Biochemist: How does an antibody grip a surface where charged side chains, which favor water, sit beside an exposed aromatic ring? That is the problem posed by this secretion system C-terminal sorting domain-containing protein from Flavobacteriales.

The target is: MKHFILFISFLIFTLGTASAQSRFDQDKGSISIYPNPTSATFTIKFDNPSKASSVSIYSIIGNEVMSKKLDGSSKMNFNVQGLKKGKYIVRVFNEDGTTETQSLIKN

The starting antibody Fv is: VH: QVQLVQSGAEVKKPGASVKVSCKASGYTSAHDVINWVRQAPGQGLEWMGDIKPANGDTQYDKKFQGRVTMTRDTSISTAYMELSRLRSDDTAVYYCARSVRYGDKKSTLIVWGQGTTVTVSS VL: DIQMTQSPSFLSASVGDRVTITCRASQGIDIFLAWYQQKPEKAPKRLIYAARLLASGVPSRFSGSGSGTEFTLTISSLQPEDFATYYCQQYRSYPWTFGQGTKLEIK

Modelled complex:
């Protein structure tokens, strides 16, 4: 039952949804990070900066390795020179409690 | 900025229904969700369900399925919760609370109404 | 359903004390935990979201920590206005569930 419902929802979603899904996903907390991979610093660009409250960077095992409160700027720079090489998860927290997630590759 | 103002206290007999209103001021987004949470005297908080006012979509906790109906009137920015076949253990304060939902992304209960006391007694 | 268990259910403390309340989830909820404060005859007020982030206007003596299944709320120096009931709430998956509450009273 649930898998059949998900399948139908997916089909309907794909038939009518290219522009609608893009608009929904970009209404709240869309972010870009660059450069990625990075060797020293990266920048987060916020599409909706007044709603983001904090950023955390996690190792792949879930340990928080860095965090920074946001000040409403549309861009913020992060220095990750001290992080070991590997994959990290960048998580942006919005004031309402919703989150956005991006992978970061540190060289 | 968004405030939620609820209807006044209600006294009901067992077997009756109650309909509580929750008016939002200063808002609305298509992503807003109005949650209903109740609290029996001296007890904790219990989520009952929610409604998305933009499209009327609802979901209910299984405990209340079949007795609760949540509706809205978008022209007056008001959500409603109706609980039928009332019992004495439905005596509680009923809160509405605003959250947001973007697809499968969910928020906390950001803003709460003042609560509506419903007393069910013979 | 994810069950939330708080401890203690009741706590007596003095102004200036450091107080810790714990919350355990019956299954992993990542960081999707909120804390609410409720004073007598008032609606709950959000204190913490995403396990550790302070809501706007909440004093810095409040802090939250934890991830997965174990979470804490700490008040570093109790003030007279902090005597209230505290609830944790998971927002990882529906139905939303709350801990049973911790009533904090003046000694």
């Amino acid at each position: 039952m649930k898998h059949f419902i998900l399948f139908i929802s997916f089909l309907i979603f794909t038939l009518g949804t290219a522009s609608a899904q893009s608009r929904f996903d970009q209404d709240k907390g869309s972010i870009s990070i660059y450069p990625n991979p990075t060797s020293a610093t990266f920048t987060i660009k916020f599409d909706n900066p007044s709603k983001a409250s904090s950023v955390s960077i996690y190792s792949i095992i879930g340990n928080e390795v860095m965090s920074k409160k946001l000040d409403g700027s549309s861009k913020m720079n992060f220095n990750v020179q001290g992080l070991k090489k590997g994959k990290y998860i960048v998580r942006v927290f919005n004031e309402d409690g919703t989150t956005e997630t991006q992978s970061l590759i540190k060289n | 900025q968004v405030q939620l103002v609820q209807s006044g206290a209600e006294v009901k007999k067992p077997g009756a229904s109650v309909k509580v209103s929750c008016k939002a001021s200063g808002y609305t987004s298509a992503h807003d969700v109005i949650n209903w949470v109740r609290q029996a005297p001296g007890q904790g908080l219990e989520w009952m369900g929610d409604i998305k006012p933009a499209n009327g979509d609802t979901q209910y906790d299984k405990k209340f399925q079949g007795r609760v109906t949540m509706t809205r009137d978008t022209s007056i920015s008001t959500a409603y919760m109706e609980l039928s076949r009332l019992r004495s253990d439905d005596t509680a304060v009923y809160y509405c609370a605003r959250s947001v939902r973007y697809g499968d992304k969910k928020s906390t209960l950001i803003v709460w109404g003042q609560g509506t006391t419903v007393t069910v007694s013979s | 359903d994810i069950q939330m268990t708080q401890s203690p259910s009741f706590l007596s403390a003095s102004v200036g004390d450091r107080v810790t309340i714990t919350c355990r989830a019956s299954q992993g909820i990542d960081i999707f935990l909120a804390w609410y404060q409720q004073k007598p005859e008032k609606a709950p007020k959000r204190l913490i979201y995403a396990a550790r982030l302070l809501a706007s206007g909440v004093p810095s003596r409040f802090s939250g920590s934890g991830s997965g299944t174990e979470f804490t709320l700490t008040i570093s120096s109790l003030q007279p206005e902090d005597f209230a009931t505290y609830y944790c709430q998971q927002y990882r998956s529906y139905p939303w569930t709350f801990g049973q509450g911790t009533k904090l009273e003046i000694k």

Structural biologist: All structures and changes in binding here are computed, not measured. Numbering runs sequentially along each chain, and each mutant is compared with the parent, the best design so far.

Biochemist: Light F32V+R52N would impair recognition of the target. True?

Structural biologist: True, predicted recognition is greatly impaired. Light R52 hydrogen-bonds to target S56 and forms a salt bridge with target E64, while light F32 grazes target T99. The mutant has no reliable pose. Losing the charge pair may matter, but neither replacement is isolated.

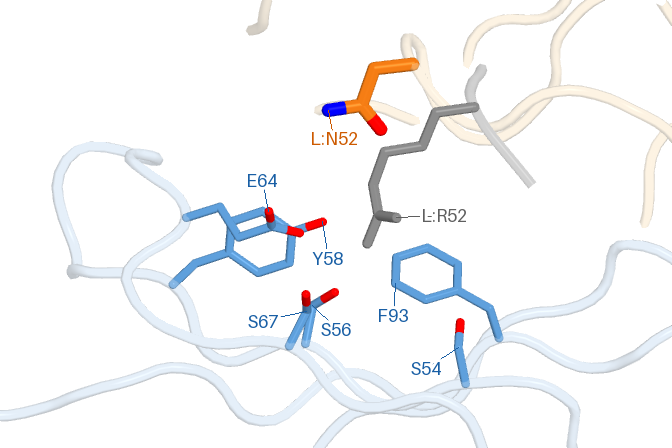
Light R52N near target S56 and E64, with the old side chain gray, the new orange and target residues blue. Dashes in these pictures mark polar contacts in a single prediction; the text follows the consensus of the predictions, so the two can differ.

Biochemist: What's the effect of heavy I110N on binding?

Structural biologist: Negative, as modelled. Heavy I110, in CDR-H3, rests against target loop residue D96. Asparagine's placement is uncertain, but its polar amide probably substitutes poorly for that hydrocarbon surface.

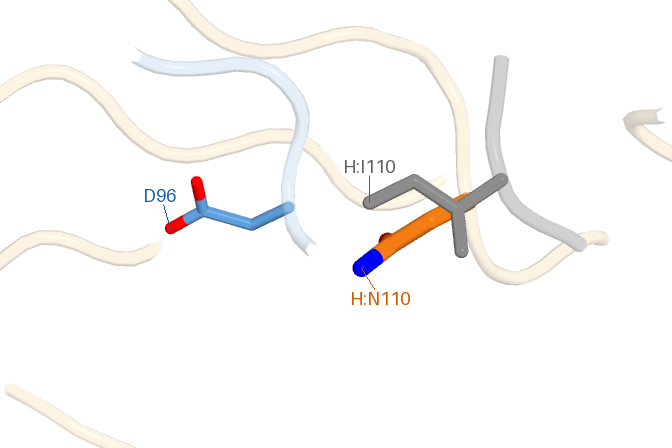
Heavy I110N beside target D96.

Biochemist: Will the target be bound less tightly after heavy S107T?

Structural biologist: Yes, far less tightly, by prediction. Heavy S107 also lies against target D96. Threonine keeps the hydroxyl, so its extra methyl may crowd the loop, though no dependable structure confirms that.

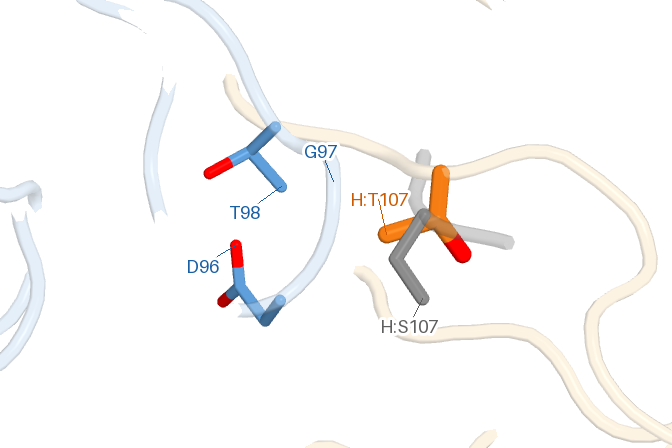
Heavy S107T with target D96, G97 and T98.

Biochemist: Heavy K106Q + light Y91R would impair recognition. True?

Structural biologist: True, the predicted loss is large. Light Y91 covers target G97 and hydrogen-bonds to its backbone, whereas heavy K106 only brushes target G97 and T98. I suspect the lost ring, but the replacements come together and the new contacts are unresolved.

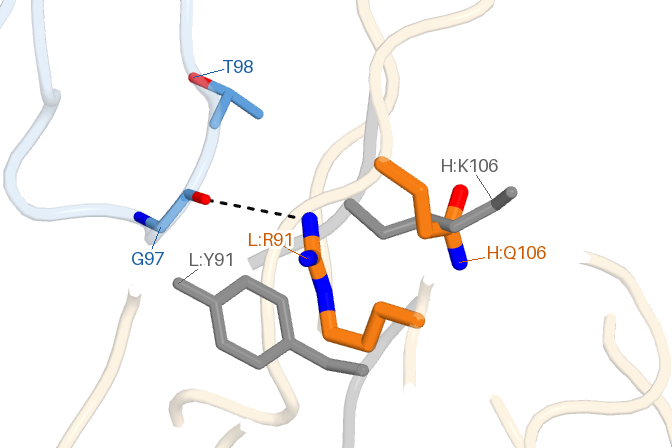
Heavy K106Q + light Y91R near target G97 and T98.

Biochemist: What does heavy Y102E + light L53E do to binding?

Structural biologist: Negative, strongly so in the calculation. Light L53 sits on target S54 and F93, and heavy Y102 skims target D96 and T98. No convincing pose emerges. Added carboxylates plausibly suit neither the aromatic patch nor the acidic loop.

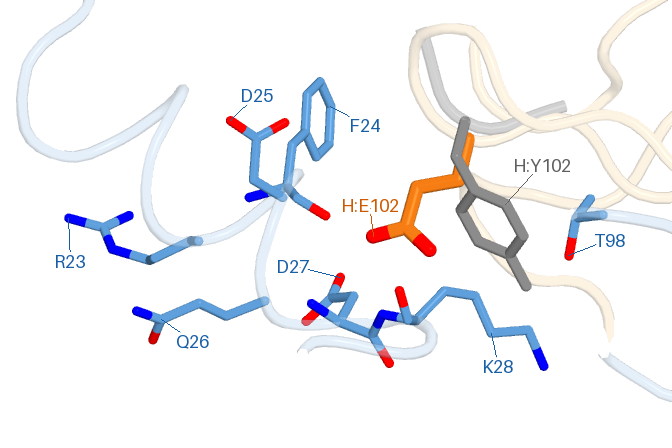
Heavy Y102E laid onto the parent's pose, near target D25, K28 and T98.

Biochemist: Will heavy Y102N alone loosen binding?

Structural biologist: Yes, looser binding is expected. The tyrosine's faint contacts with target D96 and T98 don't explain it, and the asparagine cannot be placed reliably.

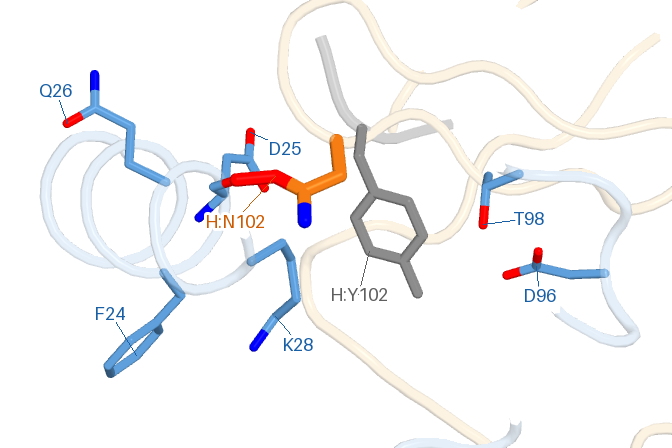
Heavy Y102N with target K28, D96 and T98.

Biochemist: Light D30G would impair recognition. True?

Structural biologist: True, computed recognition falls sharply. Light D30, in CDR-L1, forms a salt bridge with target R91. The mutant's pose is uncertain, but glycine cannot supply that charge and may also make the loop floppier.

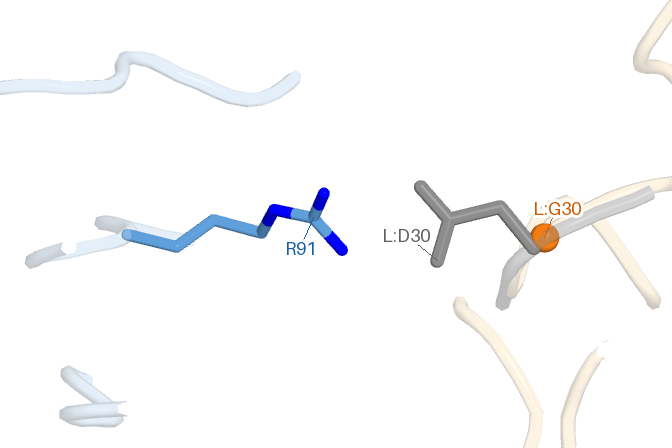
Light D30G laid onto the parent's pose beside target R91.

Biochemist: And the effect of heavy I110L?

Structural biologist: Positive, by prediction, so this becomes the parent. Leucine still rests on target D96, and heavy H31 gains contact with target D27. Moving the side chain's branch away from the backbone may let CDR-H3 settle better while keeping a nonpolar surface.

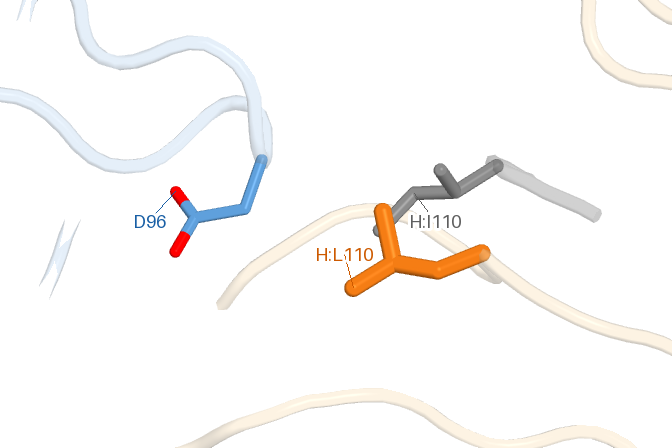
Heavy I110L beside target D96.

Biochemist: Will the target be held less tightly after heavy Y102W+G103R?

Structural biologist: Yes, less tightly in the model. In this parent, heavy Y102 contacts target K28, G29 and P49 and hydrogen-bonds to target S50 and T98. Tryptophan keeps only target G29, and the arginine finds no steady partner. The pose shifts, bringing heavy D104 near the like-charged target E100 and breaking the backbone pairing of heavy T108 with target D96. Either replacement could be responsible.

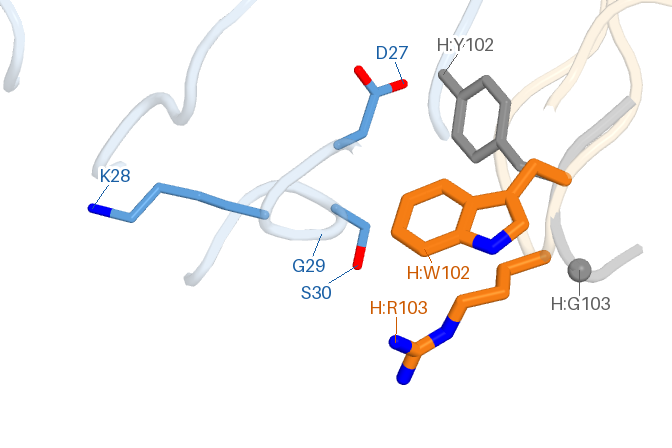
Heavy Y102W+G103R near target K28 and G29, with the parent laid onto the mutant's pose.

Biochemist: Heavy K106P would impair recognition. True?

Structural biologist: True, as predicted. Both side chains merely graze target G97 and T98, but the pose moves and heavy Y102 loses target P49 and S50. Proline's constrained backbone may reshape the loop.

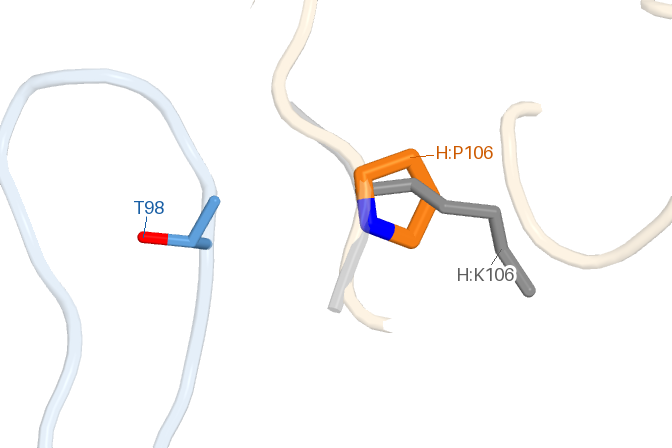
Heavy K106P near target T98, with the parent laid onto the mutant's pose.

Biochemist: A verdict on the effect of light R92Y?

Structural biologist: Neutral, with predicted binding about the same, so the parent stays. The pose shifts, but neither residue steadily touches the target, which may explain the tolerance.

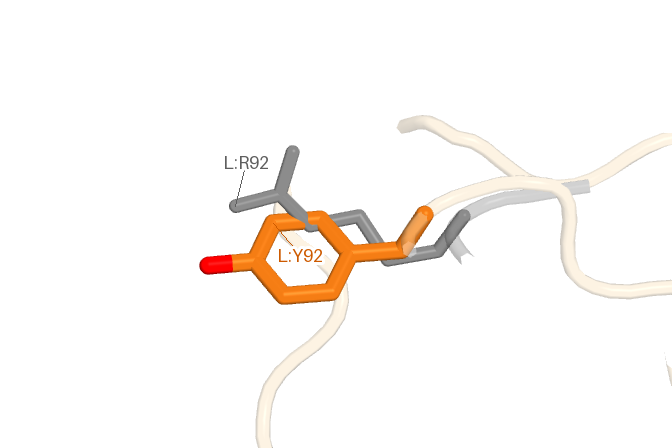
Light R92Y, with no target residue close enough to draw.

Biochemist: Will binding be less tight after light A50M?

Structural biologist: Yes, the computed drop is large. Light A50, in CDR-L2, lies directly against target F93. Methionine yields no trustworthy pose, perhaps because that space fits little more than a methyl.

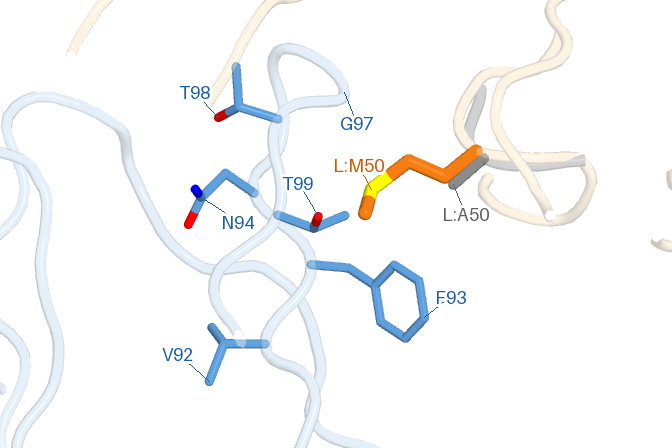
Light A50M laid onto the parent's pose, near target F93 and G97.

Biochemist: Light L53F would impair recognition. True?

Structural biologist: Not true; predicted recognition improves, and the replacement is carried forward. The parent's leucine contacts only target F93, while phenylalanine also reaches target S54. The broader ring probably covers these strands better, although heavy K105 stops packing against target E100.

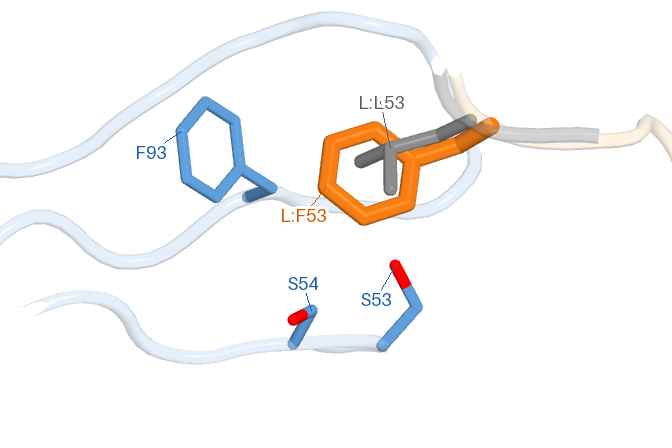
Light L53F with target S53, S54 and F93.

Biochemist: What's the effect of light D30N+I31L?

Structural biologist: Negative, by a wide computed margin. Light L31 still meets target F93, but neutral light N30 only brushes target R91, without the salt bridge. The pose shifts, and heavy Y102 loses target G29, P49 and S50. A need for the charge would fit light D30G too, though leucine may contribute.

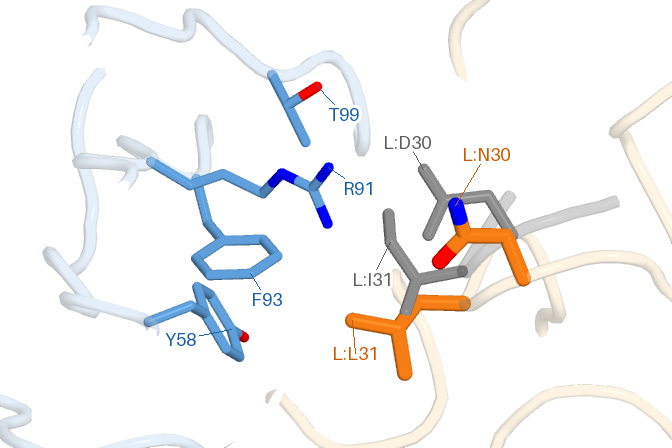
Light D30N+I31L near target R91 and F93.

Biochemist: Will the target be bound less tightly after light I31V+W96L?

Structural biologist: No, more tightly by prediction, making this the parent. Light I31 rests on target F93, whereas valine just skims target R91, F93 and T99. Neither light W96 nor L96 has steady target contact. The pose shifts and some CDR-H3 contacts disappear, so the contacts don't explain the gain, and neither replacement can take sole credit.

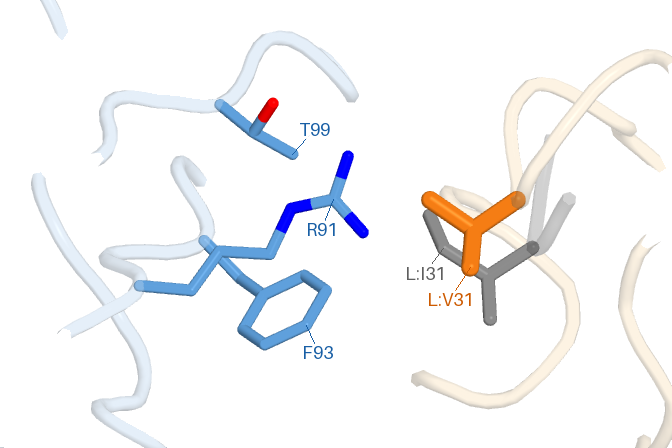
Light I31V with target R91, F93 and T99.

Biochemist: Heavy Y102F+L110F would impair recognition. True?

Structural biologist: Not true; modelled recognition stays about steady, and the parent is kept. Heavy F102 retains target P49 but loses target T98 and the hydrogen bond to target S50. Heavy F110 still meets target D96. The hydroxyl seems dispensable, unless the replacements offset each other.

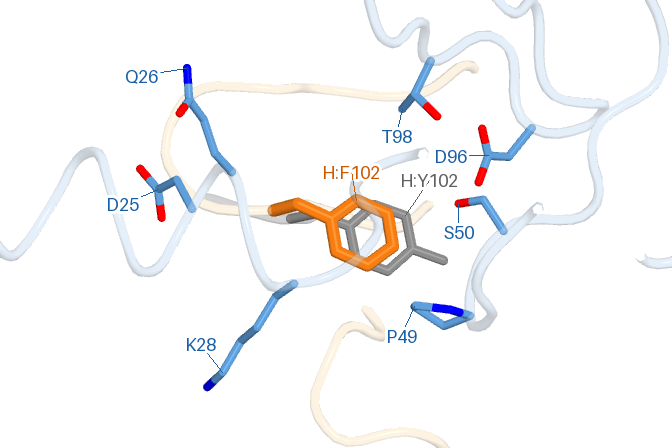
Heavy Y102F near target P49, S50 and T98.

Biochemist: And heavy T108E?

Structural biologist: Negative, with a large predicted loss. Heavy T108 hydrogen-bonds to the backbone of target D96 through both its own backbone and its hydroxyl. The new arrangement is unclear, but glutamate lacks that hydroxyl and probably repels the acidic loop.

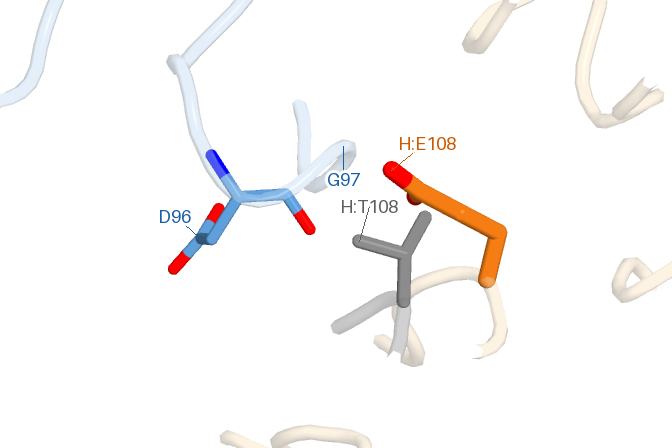
Heavy T108E beside target D96 and G97.

Biochemist: Which design comes out best overall?

Structural biologist: The one carrying heavy I110L + light I31V+L53F+W96L. Its predicted binding is far better than the start's, and its interface is modelled with confidence.

Its sequence is: VH: QVQLVQSGAEVKKPGASVKVSCKASGYTSAHDVINWVRQAPGQGLEWMGDIKPANGDTQYDKKFQGRVTMTRDTSISTAYMELSRLRSDDTAVYYCARSVRYGDKKSTLLVWGQGTTVTVSS VL: DIQMTQSPSFLSASVGDRVTITCRASQGIDVFLAWYQQKPEKAPKRLIYAARFLASGVPSRFSGSGSGTEFTLTISSLQPEDFATYYCQQYRSYPLTFGQGTKLEIK

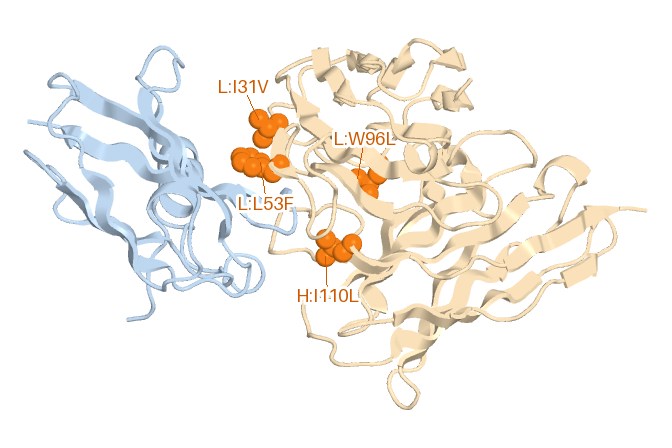
The whole final complex, with the target pale blue, the binder pale orange and side chains that differ from the start as orange spheres.

Biochemist: So what does this target want from a binder?

Structural biologist: The predictions favor a close, uncharged fit around target D96: small serine at heavy 107, hydrogen-bonding threonine at heavy 108 and a nonpolar residue such as leucine at heavy 110. Heavy 102 suits tyrosine, or possibly phenylalanine. Against target F93, they favor small alanine at light 50 and an aromatic ring at light 53.

They also favor keeping light D30 paired with target R91. Light R52 against target E64 and light Y91 over target G97 look worth retaining, though that evidence comes from paired replacements. They argue against extra bulk at light 50 or heavy 107, proline at heavy 106, and new negative charge beside the target's acidic loop.